Side-chain swaps in a minibinder against a Plasmodium Alba-like domain

The starting design is a 64-residue minibinder whose three helices lie across a helical face and the neighbouring strands of its target, a DNA/RNA-binding protein Alba-like domain-containing protein from Plasmodium. Every structure and effect described here is computed, and none rests on a binding measurement.

Target sequence: MYLKTNEEVYYEIIISIKARHTIQKYVDECIEKMKIGKVKITGRQYAISKAFSVLEVLKEKTKHLEYYIKYNNLTVTGPDRRKLLEINIYISSKN

Starting binder sequence: QIDKVFKRMAEAIEELVEQFRSDGESNKEIKQILNEFLKVAESGDDDELNRIFKKALKYIIKQL

Here is the predicted structure of the unmutated complex.
């Protein structure tokens, strides 16, 4: 799925905590999509640790990986003002 | 292998902390944010990766 943010277009990969969605599956998808364009990895709540692990494996498998990490604290509307924690990891491959 | 994953994860968290500092957040505020990550991790599944993430978070929090 391609998302447009500002003037950049990213393929977004939303990390799931479900066991069938393995770290290696996400790593393979990231590598494949980086051949076409820029990739954005999103980890929310319990998936945050898994998102960092995907990045760690990518750093080992991809020469000269460029990445930038963004943190968001999304406040859910309403009197509870619950926080939804997320990270976004923007990745691209250097030549 | 596990020690390598811990070091990489701690590095990623340190990069996030450095970004917070450049944005003007105090160590107290950064610690609060990392504790929220820790709270979420503690309520999740007790797998090896999650244990390493919690360990890395605690390590960085102690340094602040």
């Amino acid at each position: 799925m391609y998302l447009k943010t500002n003037e950049e277009v990213y393929y977004e990969i939303i990390i799931s905590i479900k066991a069938r969605h393995t770290i290696q599956k996400y790593v393979d998808e990231c590598i494949e999509k980086m051949k076409i364009g820029k990739v954005k990895i999103t980890g929310r709540q319990y998936a945050i640790s898994k998102a960092f692990s995907v990045l760690e494996v990518l750093k080992e498998k991809t020469k000269h990986l460029e990445y930038y990490i963004k943190y968001n604290n999304l406040t859910v509307t309403g009197p509870d003002r619950r926080k939804l924690l997320e990270i976004n990891i923007y990745i691209s491959s250097k030549n | 292998q596990i020690d390598k994953v811990f070091k990489r994860m701690a590095e990623a968290i340190e990069e996030l902390v450095e970004q917070f500092r450049s944005d003007g957040e105090s160590n107290k505020e950064i610690k609060q944010i990392l504790n929220e990550f820790l709270k979420v991790a503690e309520s999740g599944d007790d797998d090896e990766l999650n244990r390493i993430f919690k360990k890395a978070l605690k390590y960085i929090i102690k340094q602040l």

The binder's first helix sets Arg8 against target Glu56, close to the like-charged Lys59. It also places Met9 and Ala12 on target Phe52, hydrogen bonds through Glu15 to target Tyr67, and rests Phe20 on target Tyr71. From the second helix, Ile33 also meets Tyr71, Phe37 lies among target Ile48, Tyr71, Leu85 and Ile87, and Val40 covers the target loop at Gln45 and Tyr46. From the third, Leu49 touches target Ile23 and Ser53, while Phe53 lies against target Ile48, Ser49 and Phe52. Each design below is made from, and compared with, the current lead, which is initially this starting design.

(1) The F37Y variant is predicted to bind more weakly than the current lead. Binder Phe37 occupies a largely non-polar patch formed by target Ile48, Tyr71, Leu85 and Ile87, and with tyrosine there the binder cannot be placed reliably. The swap adds only a hydroxyl, which suggests that the patch accommodates a polar group poorly.

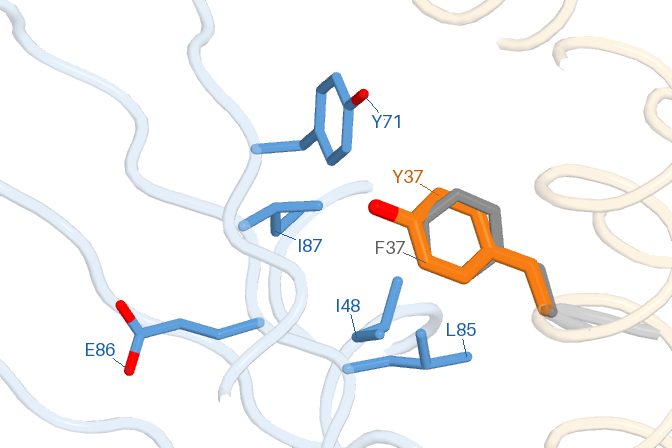
F37Y beside target Ile48, Tyr71, Leu85 and Ile87, with the old side chain in gray, the new one in orange and target residues in blue. Throughout, dashed lines are the polar contacts of just the one model drawn; only those that persist from model to model count as bonds in the text.

(2) According to the structural model, E11Q/V40A decreases binding to the target. Binder Glu11, which only grazes target Lys59, loses its charge, and Val40 gives up much of the surface it presents to target Gln45 and Tyr46. No dependable binding arrangement emerges, and either loss could be responsible.

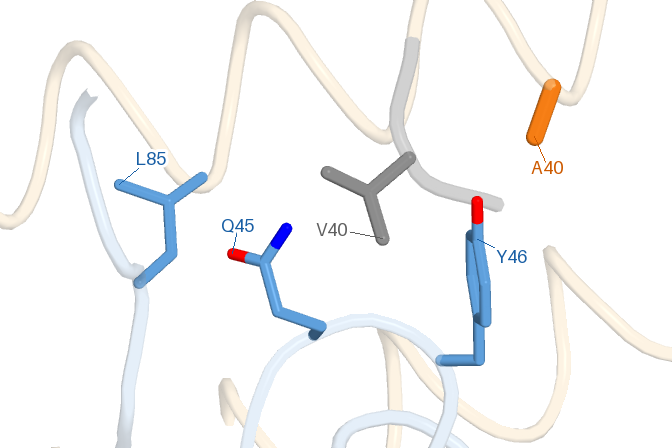
V40A near target Gln45, Tyr46 and Leu85, with the variant superimposed on the earlier design's pose.

(3) R8N/M9N is expected to weaken the complex. Binder Arg8 lies against target Glu56 and Met9 against target Phe52, whereas the variant's position on the target is uncertain. Asparagine is short, neutral and polar, so it probably replaces neither arginine's reach and charge nor methionine's hydrophobic surface. The two effects cannot be separated here.

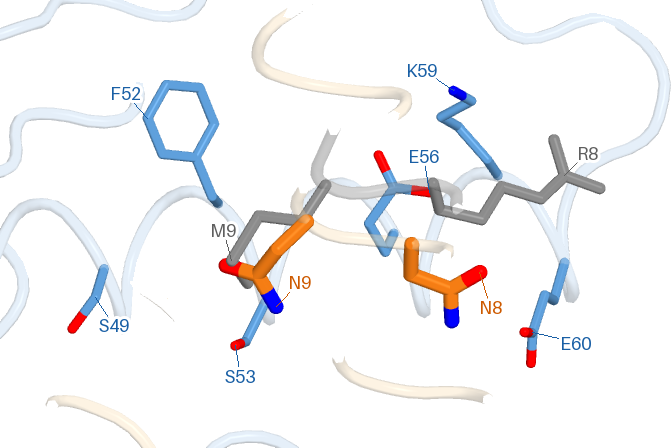
R8N/M9N shown with target Phe52, Ser53, Glu56, Lys59 and Glu60.

(4) The predicted consequence of E11F/S43A is weakened binding. Binder Glu11 and Ser43 make only glancing contact with target Lys59 and Tyr46, respectively, yet the variant has no well-defined placement. Removing a negative charge near the lysine may contribute, but such slight contacts do not explain the result.

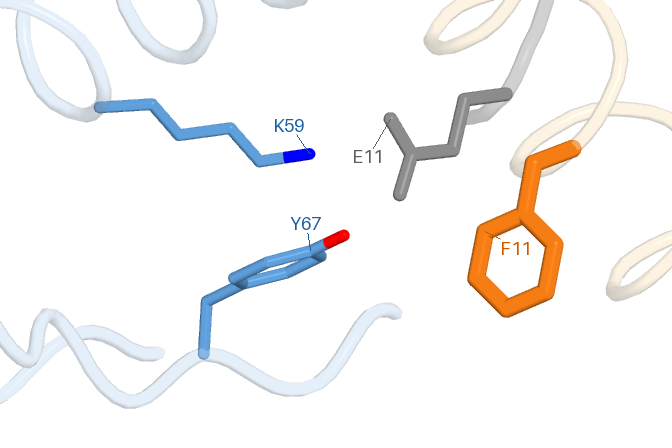
E11F in the neighbourhood of target Lys59 and Tyr67.

(5) The F37R variant is expected to show weaker binding than the current lead. The binder's phenyl ring among target Ile48, Tyr71, Leu85 and Ile87 gives way to a charged group, and the modelled complex becomes unreliable. Burying a charge is costly, so this result and that of F37Y both point to a site that prefers non-polar side chains.

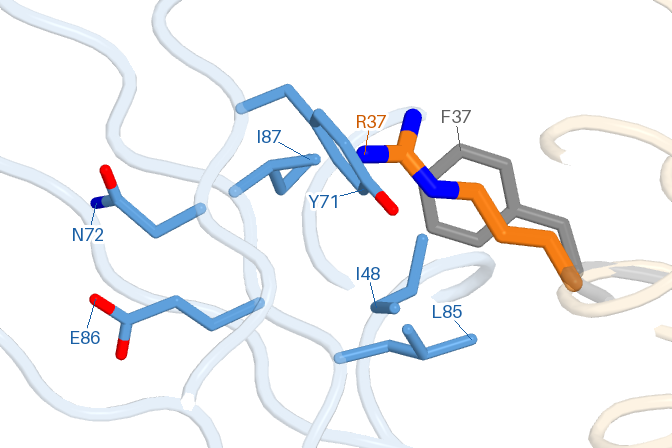
F37R overlaid on the earlier design's pose, among target Ile48, Tyr71, Leu85 and Ile87.

(6) In the structural model, R8W decreases binding, and no clear binding mode remains. This swap isolates binder Arg8, whose closeness to target Lys59 might look like a liability. The arginine also contacts target Glu56, however, with Glu60 nearby. A flexible, positive side chain apparently suits these acidic surroundings better than a rigid, neutral ring.

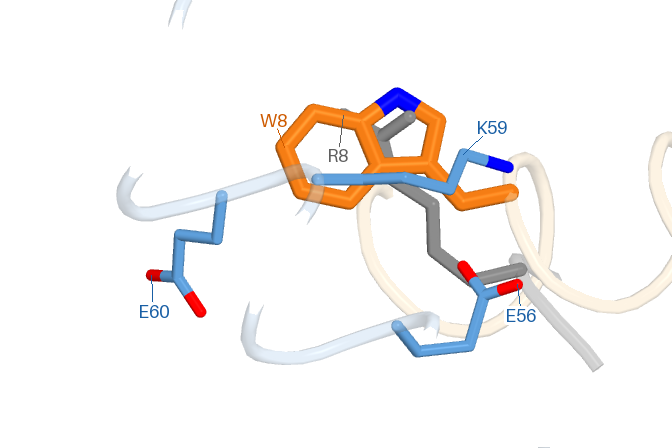
R8W next to target Glu56, Lys59 and Glu60.

(7) E11H/F20Y is expected to weaken the complex with the target. The pair removes the binder's negative charge near target Lys59 and adds a hydroxyl to the ring that meets target Tyr71, leaving the binder's placement in doubt. Every design that replaces Glu11 has fared worse, but each carries another swap, so the case for glutamate is only circumstantial.

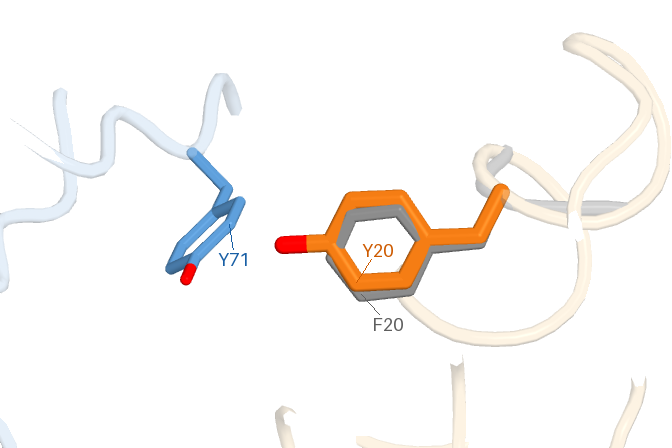
F20Y beside target Tyr71, with the variant placed on the earlier design's pose.

(8) The computed consequence of F37M/S43L is preserved binding. Binder Met37 contacts target Phe52 in place of the patch that Phe37 covered, and Leu43 rests against target Tyr46, which serine only brushed. Binder Arg8 also gains a salt bridge to target Glu56 and contact with Lys59. Methionine may be tolerated because it is non-polar, although these gains could mask a loss at position 37. The starting design remains the current lead.

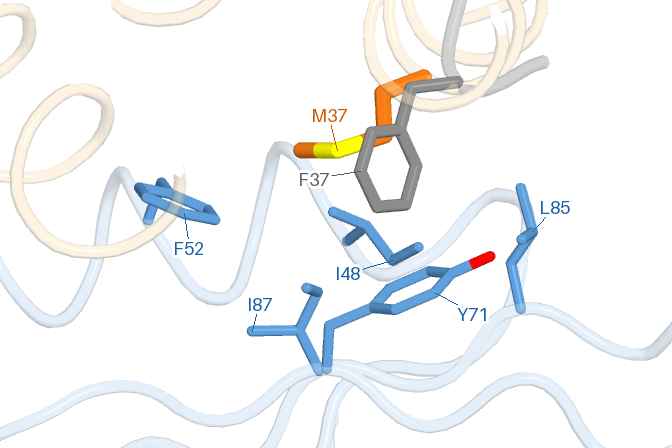
F37M shown with target Ile48, Phe52, Tyr71, Leu85 and Ile87.

(9) The I33V/L49R variant is predicted to bind far more strongly than the current lead. Binder Val33 keeps isoleucine's contact with target Tyr71, while Arg49 exchanges leucine's contacts with target Ile23 and Ser53 for a salt bridge to Glu56. Binder Arg8 now pairs with that same glutamate and leans on target Lys59, and binder Val5 also reaches Glu56. These gains appear to outweigh the loss of the hydrogen bond from binder Glu15 to target Tyr67 and of the contact between binder Phe53 and target Ile48. The new charge pairing is a plausible cause, though this design alone cannot divide the credit. Both swaps are carried forward in the new current lead.

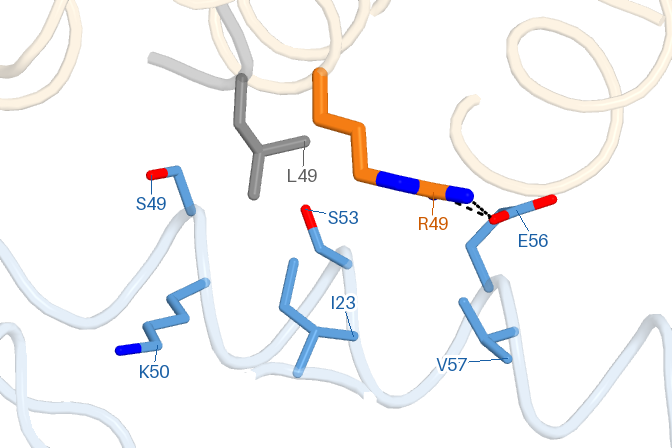
L49R with target Ile23, Ser53, Glu56 and Val57 around it.

(10) According to the structural model, R49I greatly decreases binding. Binder Ile49 touches target Ser53 but cannot form the salt bridge to Glu56, and the return of the hydrogen bond between binder Glu15 and target Tyr67 does not compensate. Because Val33 is still present, this design isolates the value of Arg49. The site evidently favors a long, positive side chain over a hydrophobic one, and the arginine stays.

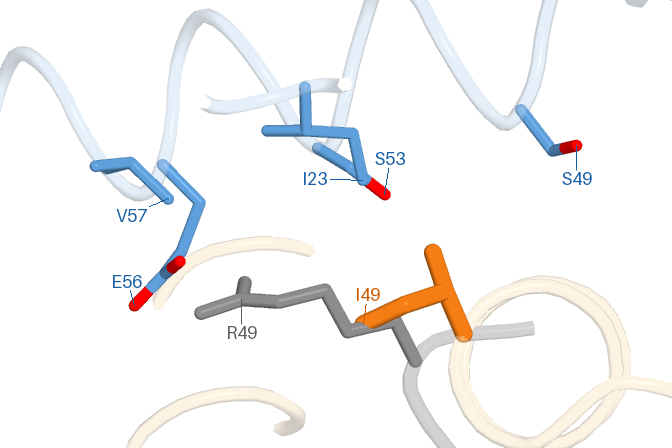
R49I near target Ile23, Ser53, Glu56 and Val57.

(11) E15Q is expected to leave the complex about as stable as before. Binder Gln15 lies against target Tyr67, as the glutamate does, and adds a hydrogen bond to that residue's backbone. The bond brings no evident benefit, perhaps because it merely replaces one to water. The swap is not carried forward.

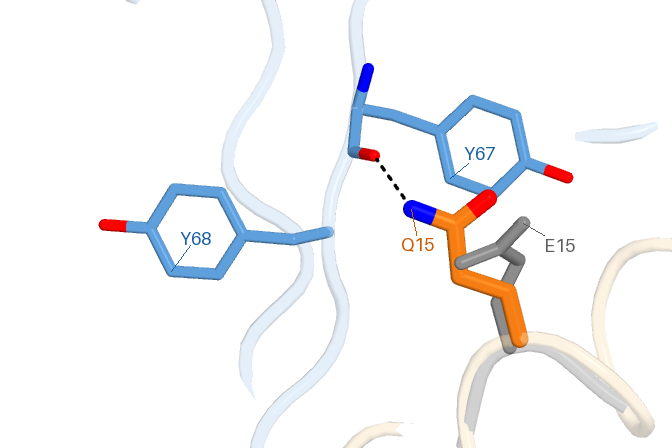
E15Q alongside target Tyr67 and Tyr68.

(12) The predicted consequence of F20L/F53S is severely weakened binding. Binder Leu20 fails to hold the contact that phenylalanine makes with target Tyr71. At binder position 53, the ring covering target Ser49 and Phe52 becomes a serine that scarcely reaches Ser49. Binder Arg49 gains contact with target Ser53, but this seems little recompense for hydrophobic surface lost at two separate sites. The share due to each swap is unknown.

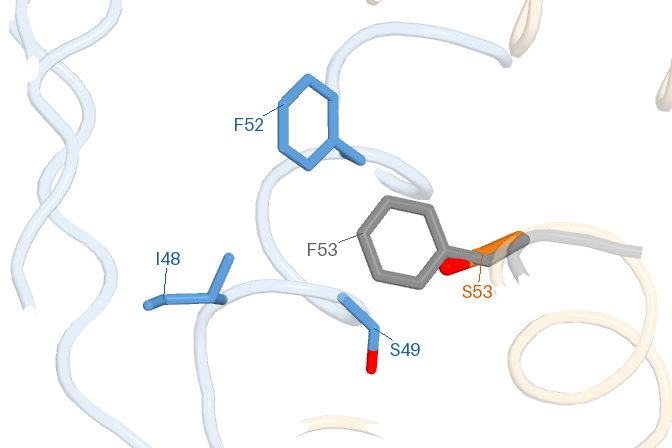
F53S facing target Ile48, Ser49 and Phe52.

(13) The V40L variant is predicted to show stronger binding than the current lead. Binder Leu40 meets the same target residues as valine, Gln45 and Tyr46, while binder Phe37 loses its contact with target Leu85, so the contacts alone do not explain the gain. Leucine may cover the loop more fully, and it generally favors a helix more than the β-branched valine does. This design becomes the current lead, with V40L added to I33V/L49R.

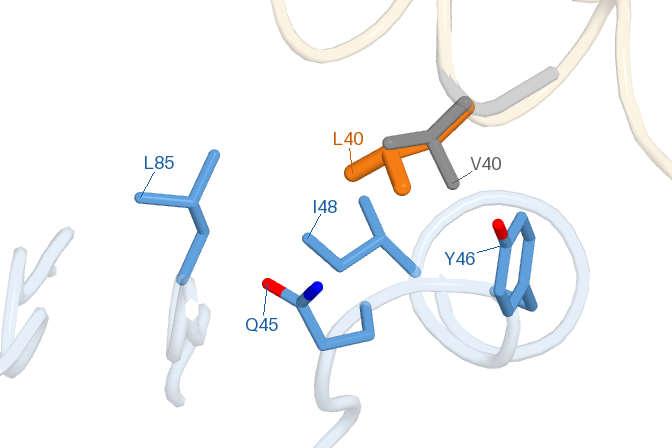
V40L shown with target Gln45, Tyr46, Ile48 and Leu85.

(14) In the structural model, F20M leaves binding essentially unaffected. Binder Met20 maintains the contact with target Tyr71, so an aromatic ring appears unnecessary there. A long, flexible methionine may reach the tyrosine more readily than the leucine of F20L/F53S did. The current lead keeps Phe20.

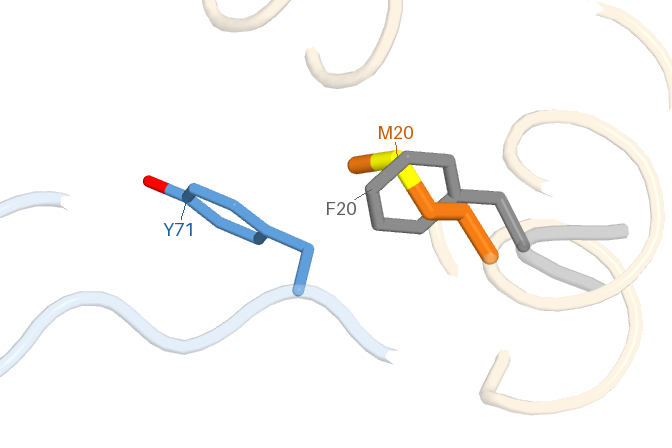
F20M next to target Tyr71.

(15) V5G is expected to leave the strength of the complex about the same. Without a side chain, binder position 5 retains only marginal contact with target Glu56. Binder Met9 shifts from target Ser53 to Phe52, binder Arg49 picks up target Ile23, and a backbone hydrogen bond between binder Arg8 and target Lys59 disappears. Either these adjustments offset one another or the valine contributes little. Val5 is retained.

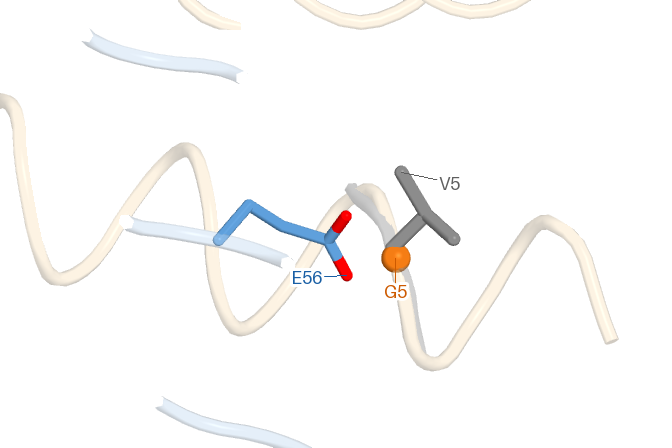
V5G beside target Glu56.

(16) The computed consequence of Q19K is preserved binding. Binder Gln19 skims the target strand at Tyr68, Ile69 and Lys70, and lysine skims only Ile69. Neither engages firmly, which probably explains why the added charge matters so little. The current lead is unchanged.

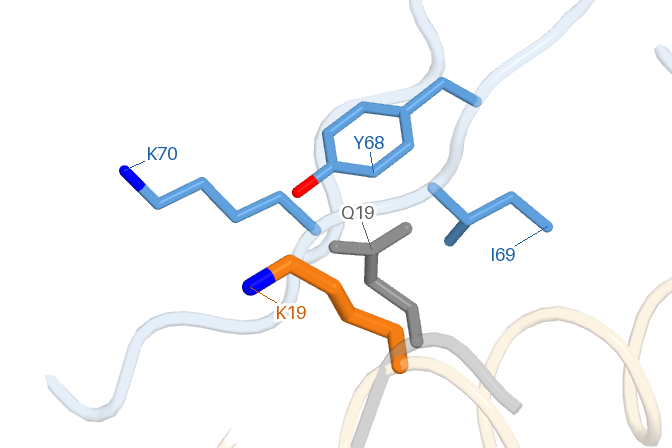
Q19K near target Tyr68, Ile69 and Lys70.

(17) The V5I/F20M variant is expected to bind on par with the current lead. Binder Ile5 keeps the contact with target Glu56, and Met20 again keeps the one with target Tyr71. Since F20M alone is neutral, isoleucine seems to add nothing, and position 5 appears indifferent to size across glycine, valine and isoleucine. Neither swap is adopted.

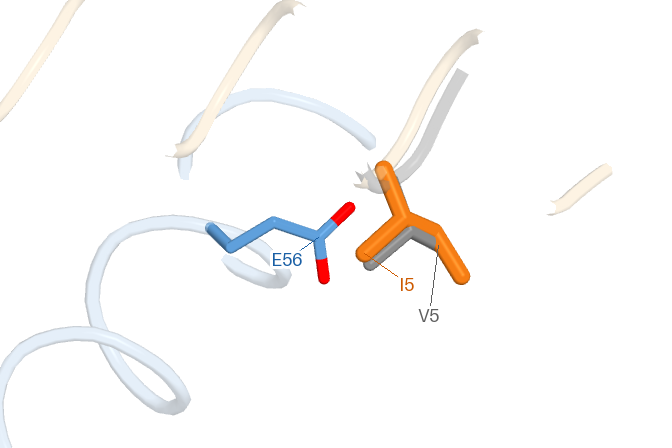
V5I shown against target Glu56.

The best design overall is design 13, which carries I33V/V40L/L49R. It is predicted to bind far better than the starting design, and its interface is modelled with confidence.

Final binder sequence: QIDKVFKRMAEAIEELVEQFRSDGESNKEIKQVLNEFLKLAESGDDDERNRIFKKALKYIIKQL

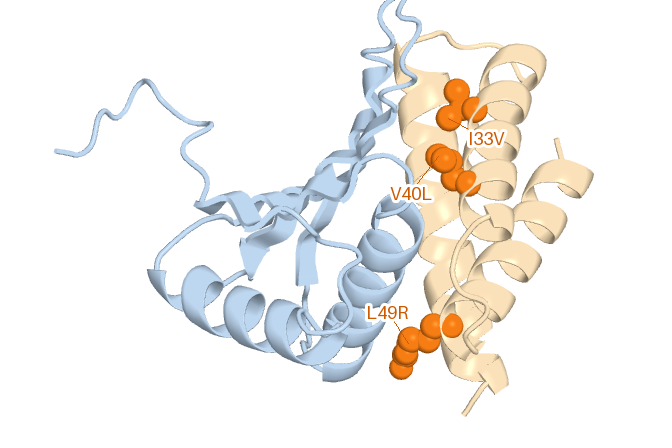
The whole final complex, with the target in pale blue, the binder in pale orange and the side chains that differ from the start as orange spheres.

For this target, the predictions favor long, positive side chains at binder positions 8 and 49, where both arginines form salt bridges to target Glu56. They also favor hydrophobic cover beside this charged site: Phe37 against target Ile48, Tyr71 and Ile87, leucine rather than valine at position 40 against Gln45 and Tyr46, and phenylalanine or methionine at position 20 against Tyr71. Binder Phe53, over target Ser49 and Phe52, seems worth keeping, as do Met9 and Glu11, the latter paired with target Lys59 in the final model, although none of these is tested alone. The final interface also includes binder Ala12 and Ile13 on target Phe52, Leu16 on Ile69, a salt bridge from Glu36 to Lys83 and a hydrogen bond from Asn50 to Ser49, all unexamined by swaps. Binder positions 5, 15 and 19 tolerate the substitutions tried, without predicted gain. The predictions argue against tyrosine or arginine at position 37, against shrinking the side chains at positions 20 and 53 together, and against replacing either arginine at target Glu56 with a hydrophobic residue.